Client: The target is a pyridoxamine 5'-phosphate oxidase family protein from Alphaproteobacteria.

Target sequence: MPARTDPIRETDEAARALAARLLREARTASLAVIDPSDGSPFVSRIAFGLAPDGTPLSLVSDLAAHARAMRADPRVSLLLGEPGAKGDPLTYPRLTVQARAEFVPAQAEVRGALRRAWIAVHPKAALYADFSDFHYLWLHPASAFLNAGFGKAYALSRNDLKLTKRLD

Starting minibinder: QFTREDYAELEQFREEFLEELIKADDKKENGEDDSAEKMDNPEFVDFFRKKYEKAKRKLLKKLQ

Co-folded model of the target and the binder:
Amino acid sequence: MPARTDPIRETDEAARALAARLLREARTASLAVIDPSDGSPFVSRIAFGLAPDGTPLSLVSDLAAHARAMRADPRVSLLLGEPGAKGDPLTYPRLTVQARAEFVPAQAEVRGALRRAWIAVHPKAALYADFSDFHYLWLHPASAFLNAGFGKAYALSRNDLKLTKRLD
Amino acid sequence: QFTREDYAELEQFREEFLEELIKADDKKENGEDDSAEKMDNPEFVDFFRKKYEKAKRKLLKKLQ
């Protein structure tokens, strides 16, 4: 007899909208990287935002251990969404994004647009964004896992994270 | 190649410098000075960038 049900819940518009909201609203993320010295995970907080095309973006210093790690192995994971102050912290929505890091070259033409988008949501970064050890970082999503809270969880593809409606 | 301890020292250097820079900017935002120009003033930003880069080079040389 053919199976009539798929045990995996269909991605719905509410799940996609919540994931998109978490991406748009996040100003920090927890970043997991592969430590090149022993292959162990290393977790740190990074500043977070979106490039004009919606690609996840950060600004990182080469003086940071996570920058060395990402240059050695670009596979990363991000956790977005902070618990609120009330109730059980594990009921608040959060998004895990599996991604690959790509450093933006200092002389890339796109850097100006990334800087403008970054400063719009991180205005204090204007004080240090042009220091020579700071680089913009693309965080290219491969897949994601949304915990919407209260027992609702979804596996999301790269396409589920895209914002296909853009202003002209 | 930097050890974990070297990266901790580099992180402390960066955090202390940037915190001090941000605090200097915040004093004007708290109404102690009506200058709107620290983040938008290229001379202020350039002065601190040069100071940061000099201190960074000295620290990197010490660690190597």

Consultant: Every structure and every verdict on binding here is computed, with none measured.

Client: What does proline in place of the binder's Asp34 do?

Consultant: It ranks higher and becomes the baseline. Neither residue makes lasting contact with the target. Elsewhere, binder Ile22 settles against target Lys124, while binder Glu29 and Met39 lose contacts. Proline may act by restricting the backbone, but the contacts do not explain the gain.

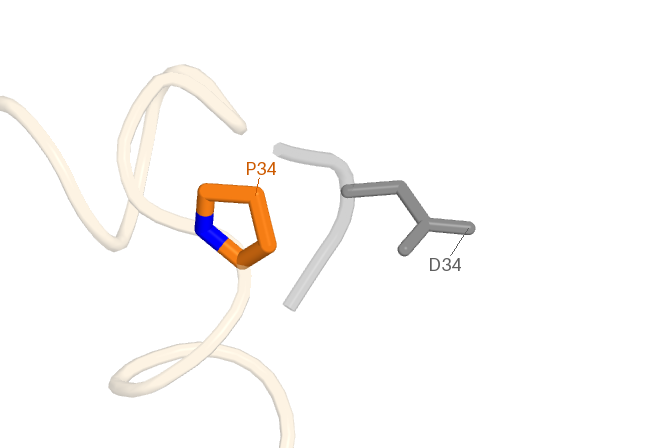
Proline replaces Asp34, the old binder overlaid on the new pose; close-ups show old side chains gray, new ones orange and target residues blue, though none is near enough here. The close-ups each come from a single predicted structure, whose polar contacts are dashed; the text follows the consensus of the predictions, so the two can differ.

Client: What about leucine in place of both Tyr52 and Lys56?

Consultant: That is predicted to bind far worse, so the baseline stays. No reliable pose emerges. Tyr52 lies against target Phe131 and hydrogen-bonds to Asp133, while Lys56 bonds to target Ser132 and pairs with Asp133. Leucine side chains cannot make those polar links, and losing them together may be the cost.

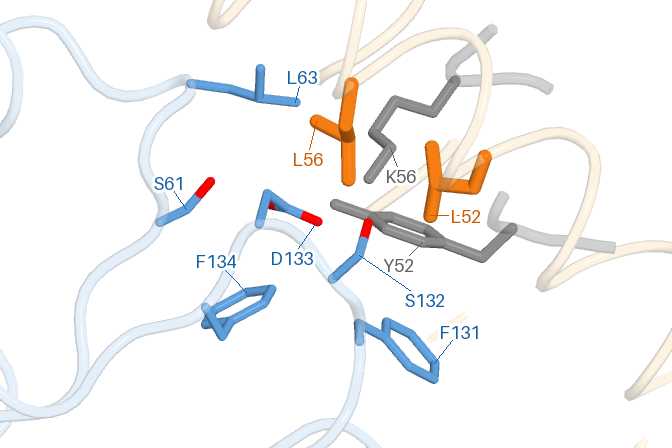
Leucines replace Tyr52 and Lys56 near target Phe131, Ser132 and Asp133, overlaid on the earlier pose.

Client: Suppose we put methionine in place of Leu10 and isoleucine in place of Val45?

Consultant: The modelled interaction gets stronger, and both are carried forward. Met10 keeps the contact with target Leu63, and Ile45 rests on target Leu127, which valine only grazes. Binder Phe13 also reaches Leu63 as Arg14 withdraws from it. Fuller coverage of these leucines plausibly helps, though the credit cannot be divided.

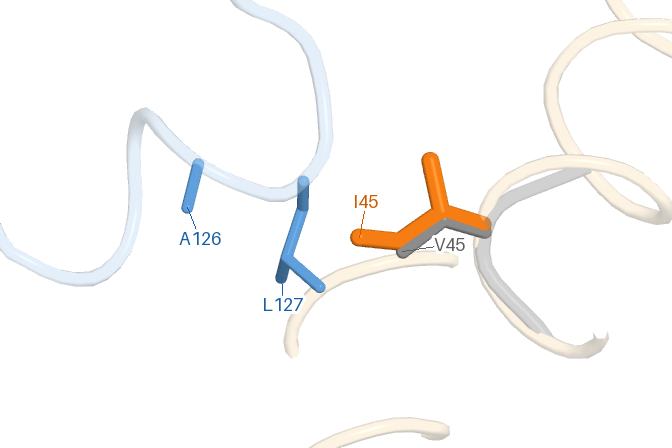
Isoleucine replaces Val45 beside target Ala126 and Leu127.

Client: How does a trial with phenylalanine in place of Asp25 and arginine in place of Tyr52 fare?

Consultant: It ranks far lower and is dropped. Phe25 still touches target Leu127 but gives up the salt bridge to Lys124. Arg52 forms a salt bridge with target Asp133, while binder Lys56 loses its own. Arginine may displace that neighbour, but either substitution could be responsible.

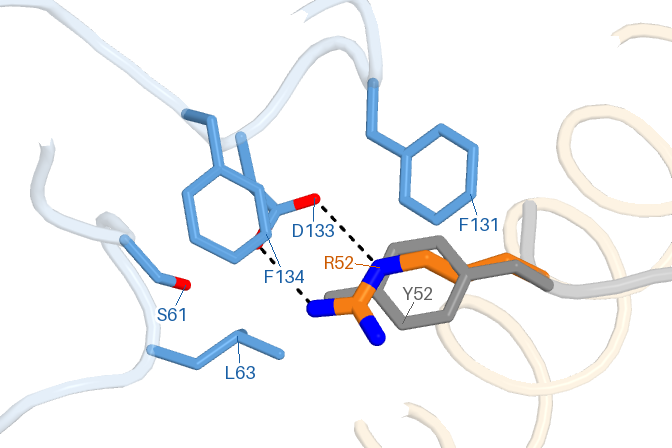
Arginine replaces Tyr52 near target Leu63, Phe131, Asp133 and Phe134.

Client: And leucine in place of Phe2 and Asp26, isoleucine in place of Tyr7, and glutamate in place of Lys56?

Consultant: The set is predicted to be very damaging, and the baseline holds. The binder's placement becomes uncertain. Phe2 only brushes the target, but Tyr7 spans target Leu63, Ala64, Ala65 and Arg68, probably too much for isoleucine to cover. Leu26 cannot pair with target Lys124, and Glu56 could repel target Asp133.

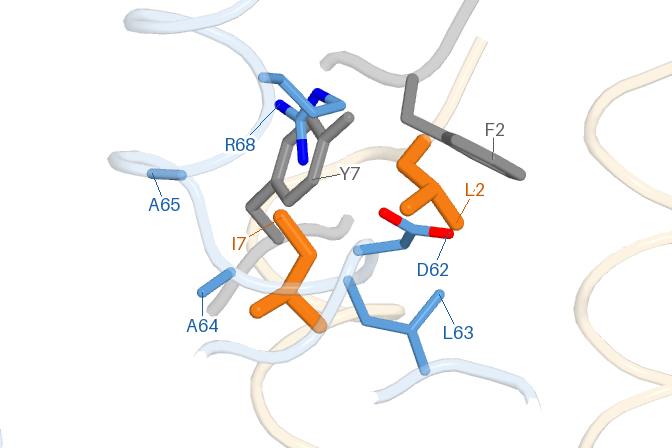
Isoleucine replaces Tyr7 and leucine replaces Phe2 near target Leu63, Ala64, Ala65 and Arg68.

Client: What follows from glycine in place of Gln1, lysine in place of Met10 and Phe47, and phenylalanine in place of Asp25?

Consultant: The modelled interaction gets much weaker, so none is kept. Position 1 loses a faint contact with target Arg68, position 10 leaves target Leu63, and Phe25 again lacks the bridge to target Lys124. Position 47 has no stable target contact either way, though exchanging a nonpolar ring for a charge might unsettle the binder's fold.

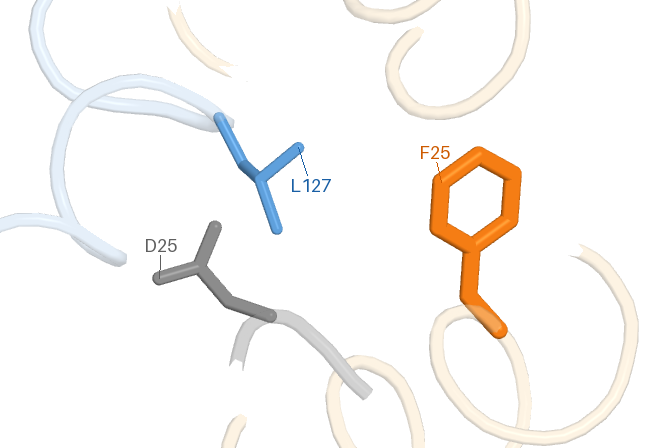
Phenylalanine replaces Asp25 beside target Leu127, the old binder overlaid on the new pose.

Client: How about glutamate in place of Leu18, methionine in place of Ile22, glycine in place of Asp25 and arginine in place of Tyr52?

Consultant: This ranks far below the baseline and is discarded. No dependable arrangement is found. Ile22 has only slight contact to lose, but Glu18 puts charge where leucine meets target Tyr128 and Phe131. Glycine removes the pairing with target Lys124 and may loosen the first helix. Arg52 features in another large drop, again without being isolated.

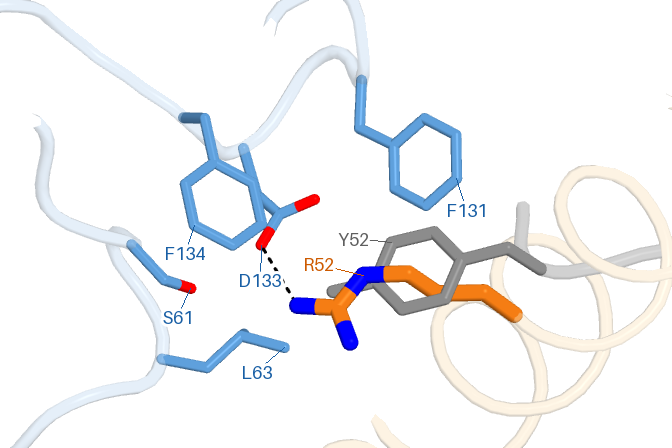
Arginine replaces Tyr52, with target Ser61, Leu63, Phe131, Asp133 and Phe134 drawn.

Client: Take valine in place of Leu21, methionine in place of Glu53, histidine in place of Lys56 and tyrosine in place of Leu60.

Consultant: Predicted binding is far worse, leaving the baseline unchanged. The pose is too uncertain to read. Valine may fall short of target Leu127 and Phe131, which Leu21 covers, and tyrosine adds bulk near target Leu63. Replacing Glu53 and Lys56 together also disturbs the bonding to target Ser132 and Asp133.

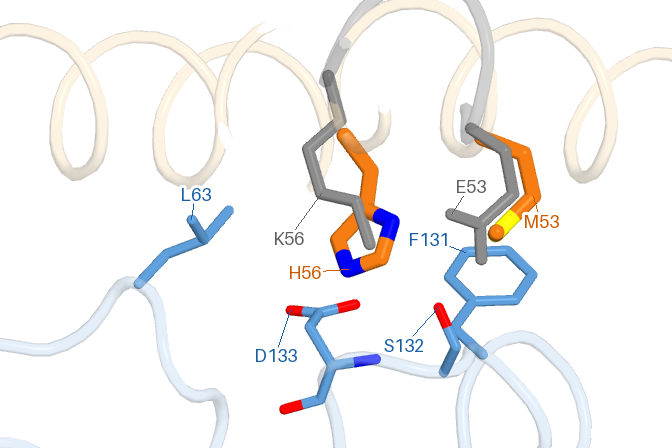
Histidine replaces Lys56 and methionine replaces Glu53 near target Leu63, Ser132 and Asp133.

Client: What happens with tryptophan in place of Phe13, leucine in place of Arg14 and Ala36, and glutamate in place of Pro42?

Consultant: The combination is predicted to be advantageous and becomes the baseline. Trp13 keeps a ring on target Leu63, and Leu14 touches both Leu63 and Phe134, where arginine reaches only Phe134. Binder Leu18 loses target Phe131, and positions 36 and 42 stay off the interface. A better nonpolar fit around Leu63 is a reasonable inference, though no substitution is tested alone.

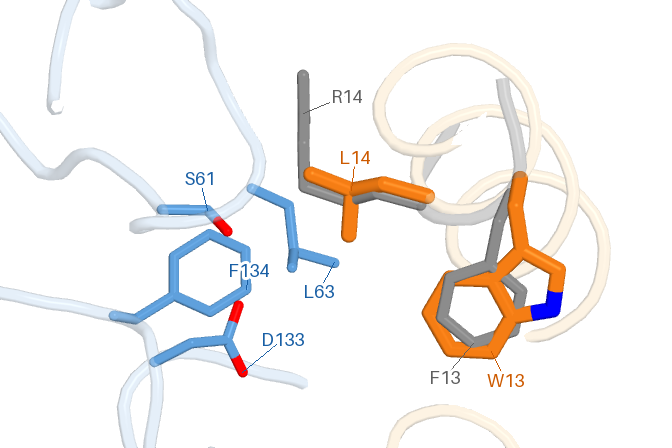
Leucine replaces Arg14 and tryptophan replaces Phe13 near target Leu63 and Phe134.

Client: What does glutamine in place of Asp25 do by itself?

Consultant: It ranks about level with the baseline, which stays. Gln25 keeps the contact with target Leu127 but loses the salt bridge to Lys124. That bridge therefore looks dispensable here, perhaps because binder Asp26 also pairs with Lys124.

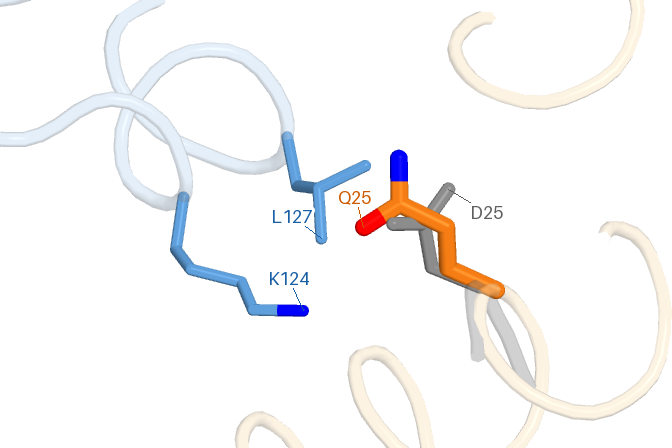
Glutamine replaces Asp25 near target Lys124 and Leu127.

Client: And arginine in place of Gln12, with alanine in place of Arg49?

Consultant: Both together are predicted to be tolerated, without displacing the baseline. Position 12 has no regular target partner either way. Ala49 still meets target Phe131, suggesting that this contact needs only the part of the side chain nearest the backbone.

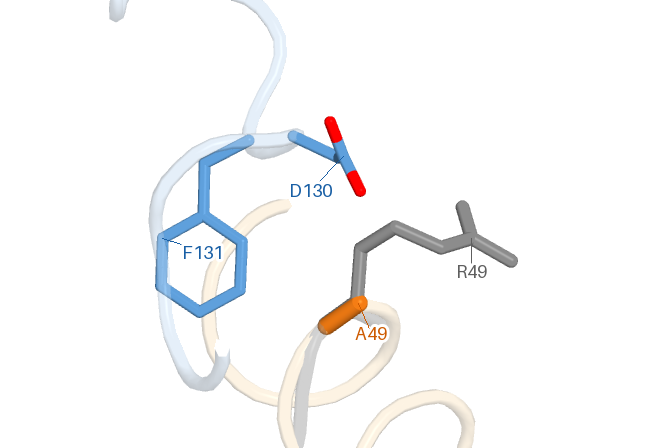
Alanine replaces Arg49 near target Asp130 and Phe131.

Client: What of asparagine in place of Asp26 and isoleucine in place of Leu60?

Consultant: The modelled interaction hardly changes, and the baseline stands. Asn26 trades the salt bridge with target Lys124 for a hydrogen bond, while Ile60 only skims target Leu63, where leucine sits more closely. A neutral polar partner seems adequate at 26.

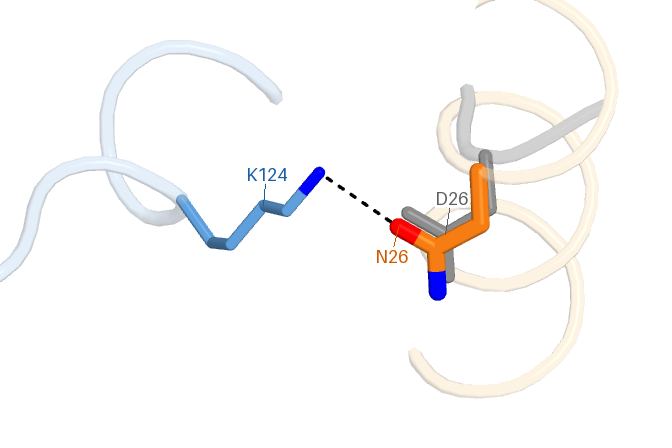
Asparagine replaces Asp26 beside target Lys124.

Client: How do valine in place of Leu18 and methionine in place of Lys56 compare?

Consultant: They are predicted to bind about as well and are not adopted. Val18 still reaches target Tyr128. Met56 lies along target Leu63 and Asp133 without lysine's polar bonds, and binder Phe2 gains a backbone hydrogen bond to target Arg68. Losing the charge at 56 thus seems insufficient to explain the earlier drops.

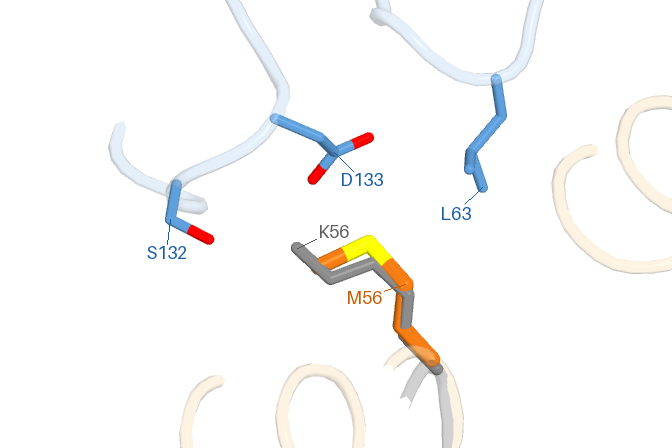
Methionine replaces Lys56 near target Leu63, Ser132 and Asp133.

Client: Consider aspartate in place of Glu11 and Phe17, tyrosine in place of Leu14, and proline in place of Leu18.

Consultant: That ranks far lower and is set aside. No convincing pose remains. Proline may break the first helix where it meets target Tyr128, and tyrosine may crowd target Leu63 and Phe134. Asp17 brings charge near target Phe131, while Asp11 may be too short for glutamate's hydrogen bond to the backbone of target Ala65.

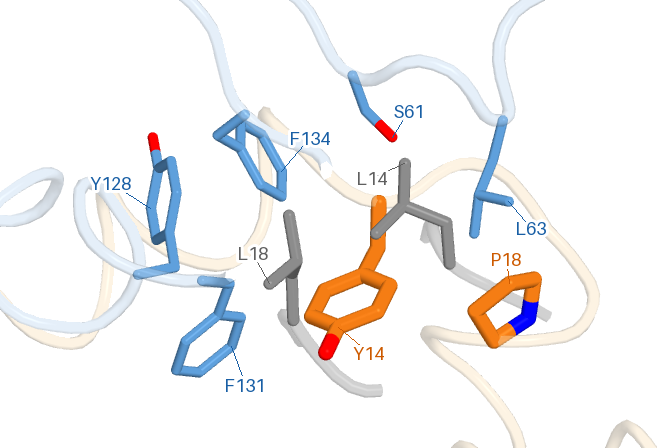
Tyrosine replaces Leu14 and proline replaces Leu18 near target Leu63, Tyr128 and Phe134, overlaid on the earlier pose.

Client: What about alanine in place of Arg49 alone?

Consultant: The ranking is essentially unchanged, so the baseline keeps arginine. Alanine again touches target Phe131, supporting the idea that arginine's length and charge contribute little.

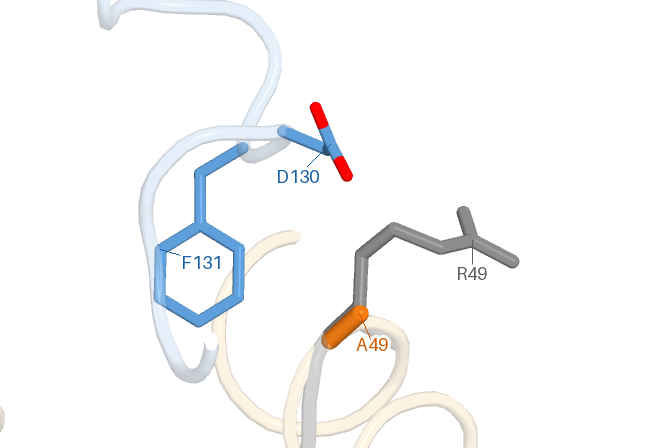
Alanine replaces Arg49, with target Asp130 and Phe131 drawn.

Client: And tyrosine in place of Asp25, with histidine in place of Tyr52?

Consultant: The pair is predicted to be tolerated, and the baseline remains. Tyr25 rests on target Leu127 without the Lys124 bridge. His52 preserves the contact with target Phe131 and the hydrogen bond to Asp133. Position 52 may therefore prefer a hydrogen-bonding ring. Since an aromatic fits at 25, suspicion for the earlier Phe25 and Arg52 result shifts toward arginine, although the baseline differs.

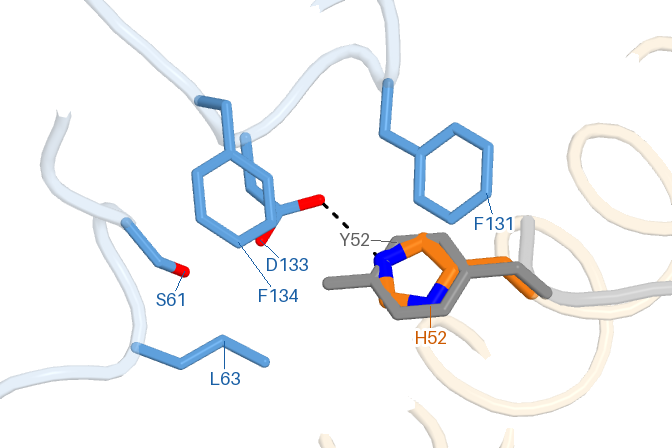
Histidine replaces Tyr52 near target Leu63, Phe131, Asp133 and Phe134.

Client: What comes of glycine in place of Phe2, glutamate in place of Arg4, tyrosine in place of Phe17 and arginine in place of Glu53?

Consultant: The modelled interaction weakens sharply, and none is retained. Glu4 loses arginine's salt bridges to target Asp35 and Asp38 and its hydrogen bond to Ser37, probably being repelled. Gly2 leaves target Arg68, and binder Tyr7 loses target Leu63, Ala64 and Ala65. Arg53 forfeits the bonds to target Ser132, while position 17 still just grazes target Phe131. The blame cannot be assigned to one change.

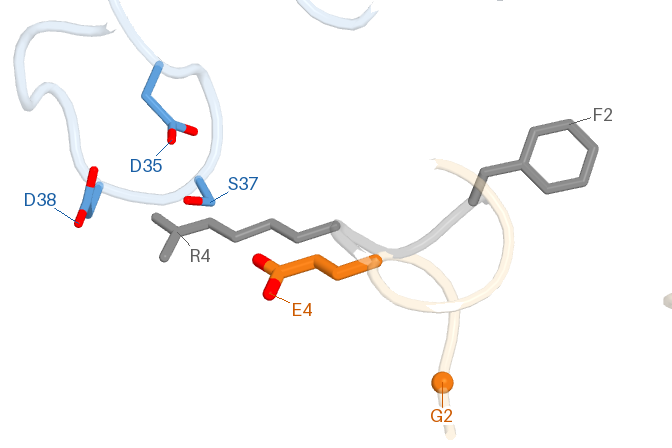
Glutamate replaces Arg4 and glycine replaces Phe2 near target Asp35, Ser37 and Asp38.

Client: How does lysine in place of Met10 do alone?

Consultant: It ranks about the same and is not carried forward. Lysine still touches target Leu63, presumably through its hydrocarbon stem, though binder Ile22 loses target Lys124. The earlier drop involving Lys10 may thus reflect its companion substitutions or the different baseline.

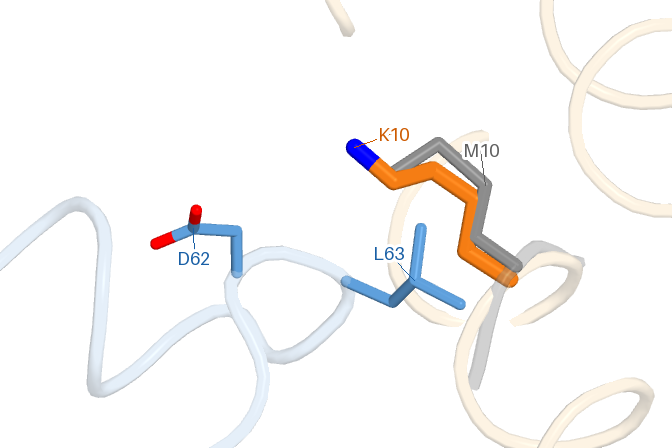
Lysine replaces Met10 near target Asp62 and Leu63.

Client: And phenylalanine in place of Ile45?

Consultant: Predicted binding holds steady, so isoleucine stays. Phe45 lies on target Leu127, but binder Phe44 loses that contact. The larger ring seems to exchange one contact for another.

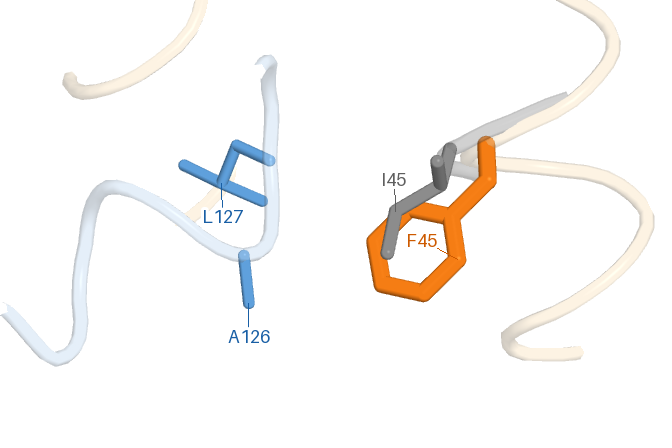
Phenylalanine replaces Ile45 beside target Ala126 and Leu127.

Client: Which design is best overall?

Consultant: The one carrying Met10, Trp13, Leu14, Pro34, Leu36, Glu42 and Ile45. It ranks far higher than the start, with a confidently predicted interface.

Its sequence: QFTREDYAEMEQWLEEFLEELIKADDKKENGEDPSLEKMDNEEFIDFFRKKYEKAKRKLLKKLQ

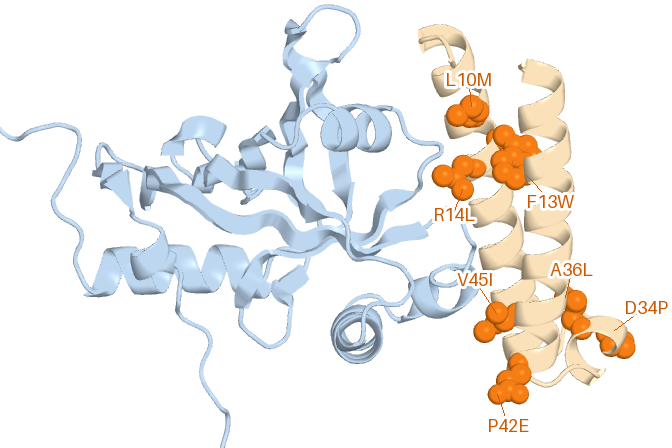
The final complex shows the target in pale blue, the binder in pale orange and side chains differing from the start as orange spheres.

Client: What does this target want from a binder?

Consultant: The predictions favor nonpolar coverage of two patches. Around target Leu63 and Phe134, that comes from binder Tyr7, Met10, Trp13 and Leu14. Around target Leu127, Tyr128 and Phe131, it comes from binder Leu18, Leu21, Phe44 and Ile45.

They also favor keeping polar partners alongside: binder Arg4 facing target Asp35 and Asp38, Glu53 bonding to target Ser132, and tyrosine or histidine at 52 for target Phe131 and Asp133. Those preferences are inferred from grouped substitutions, whereas proline at 34 earns its predicted gain alone. Binder positions 10, 25, 26, 49 and 56 are more accommodating, and their individual charges, where present, appear optional.

The changes to avoid, judging from combinations that rank far lower, are acids at binder positions 4 or 56 facing target aspartates, charge or proline at 18, a smaller residue at 7, leucine or arginine at 52, and removing several polar links to target Ser132 and Asp133 at once.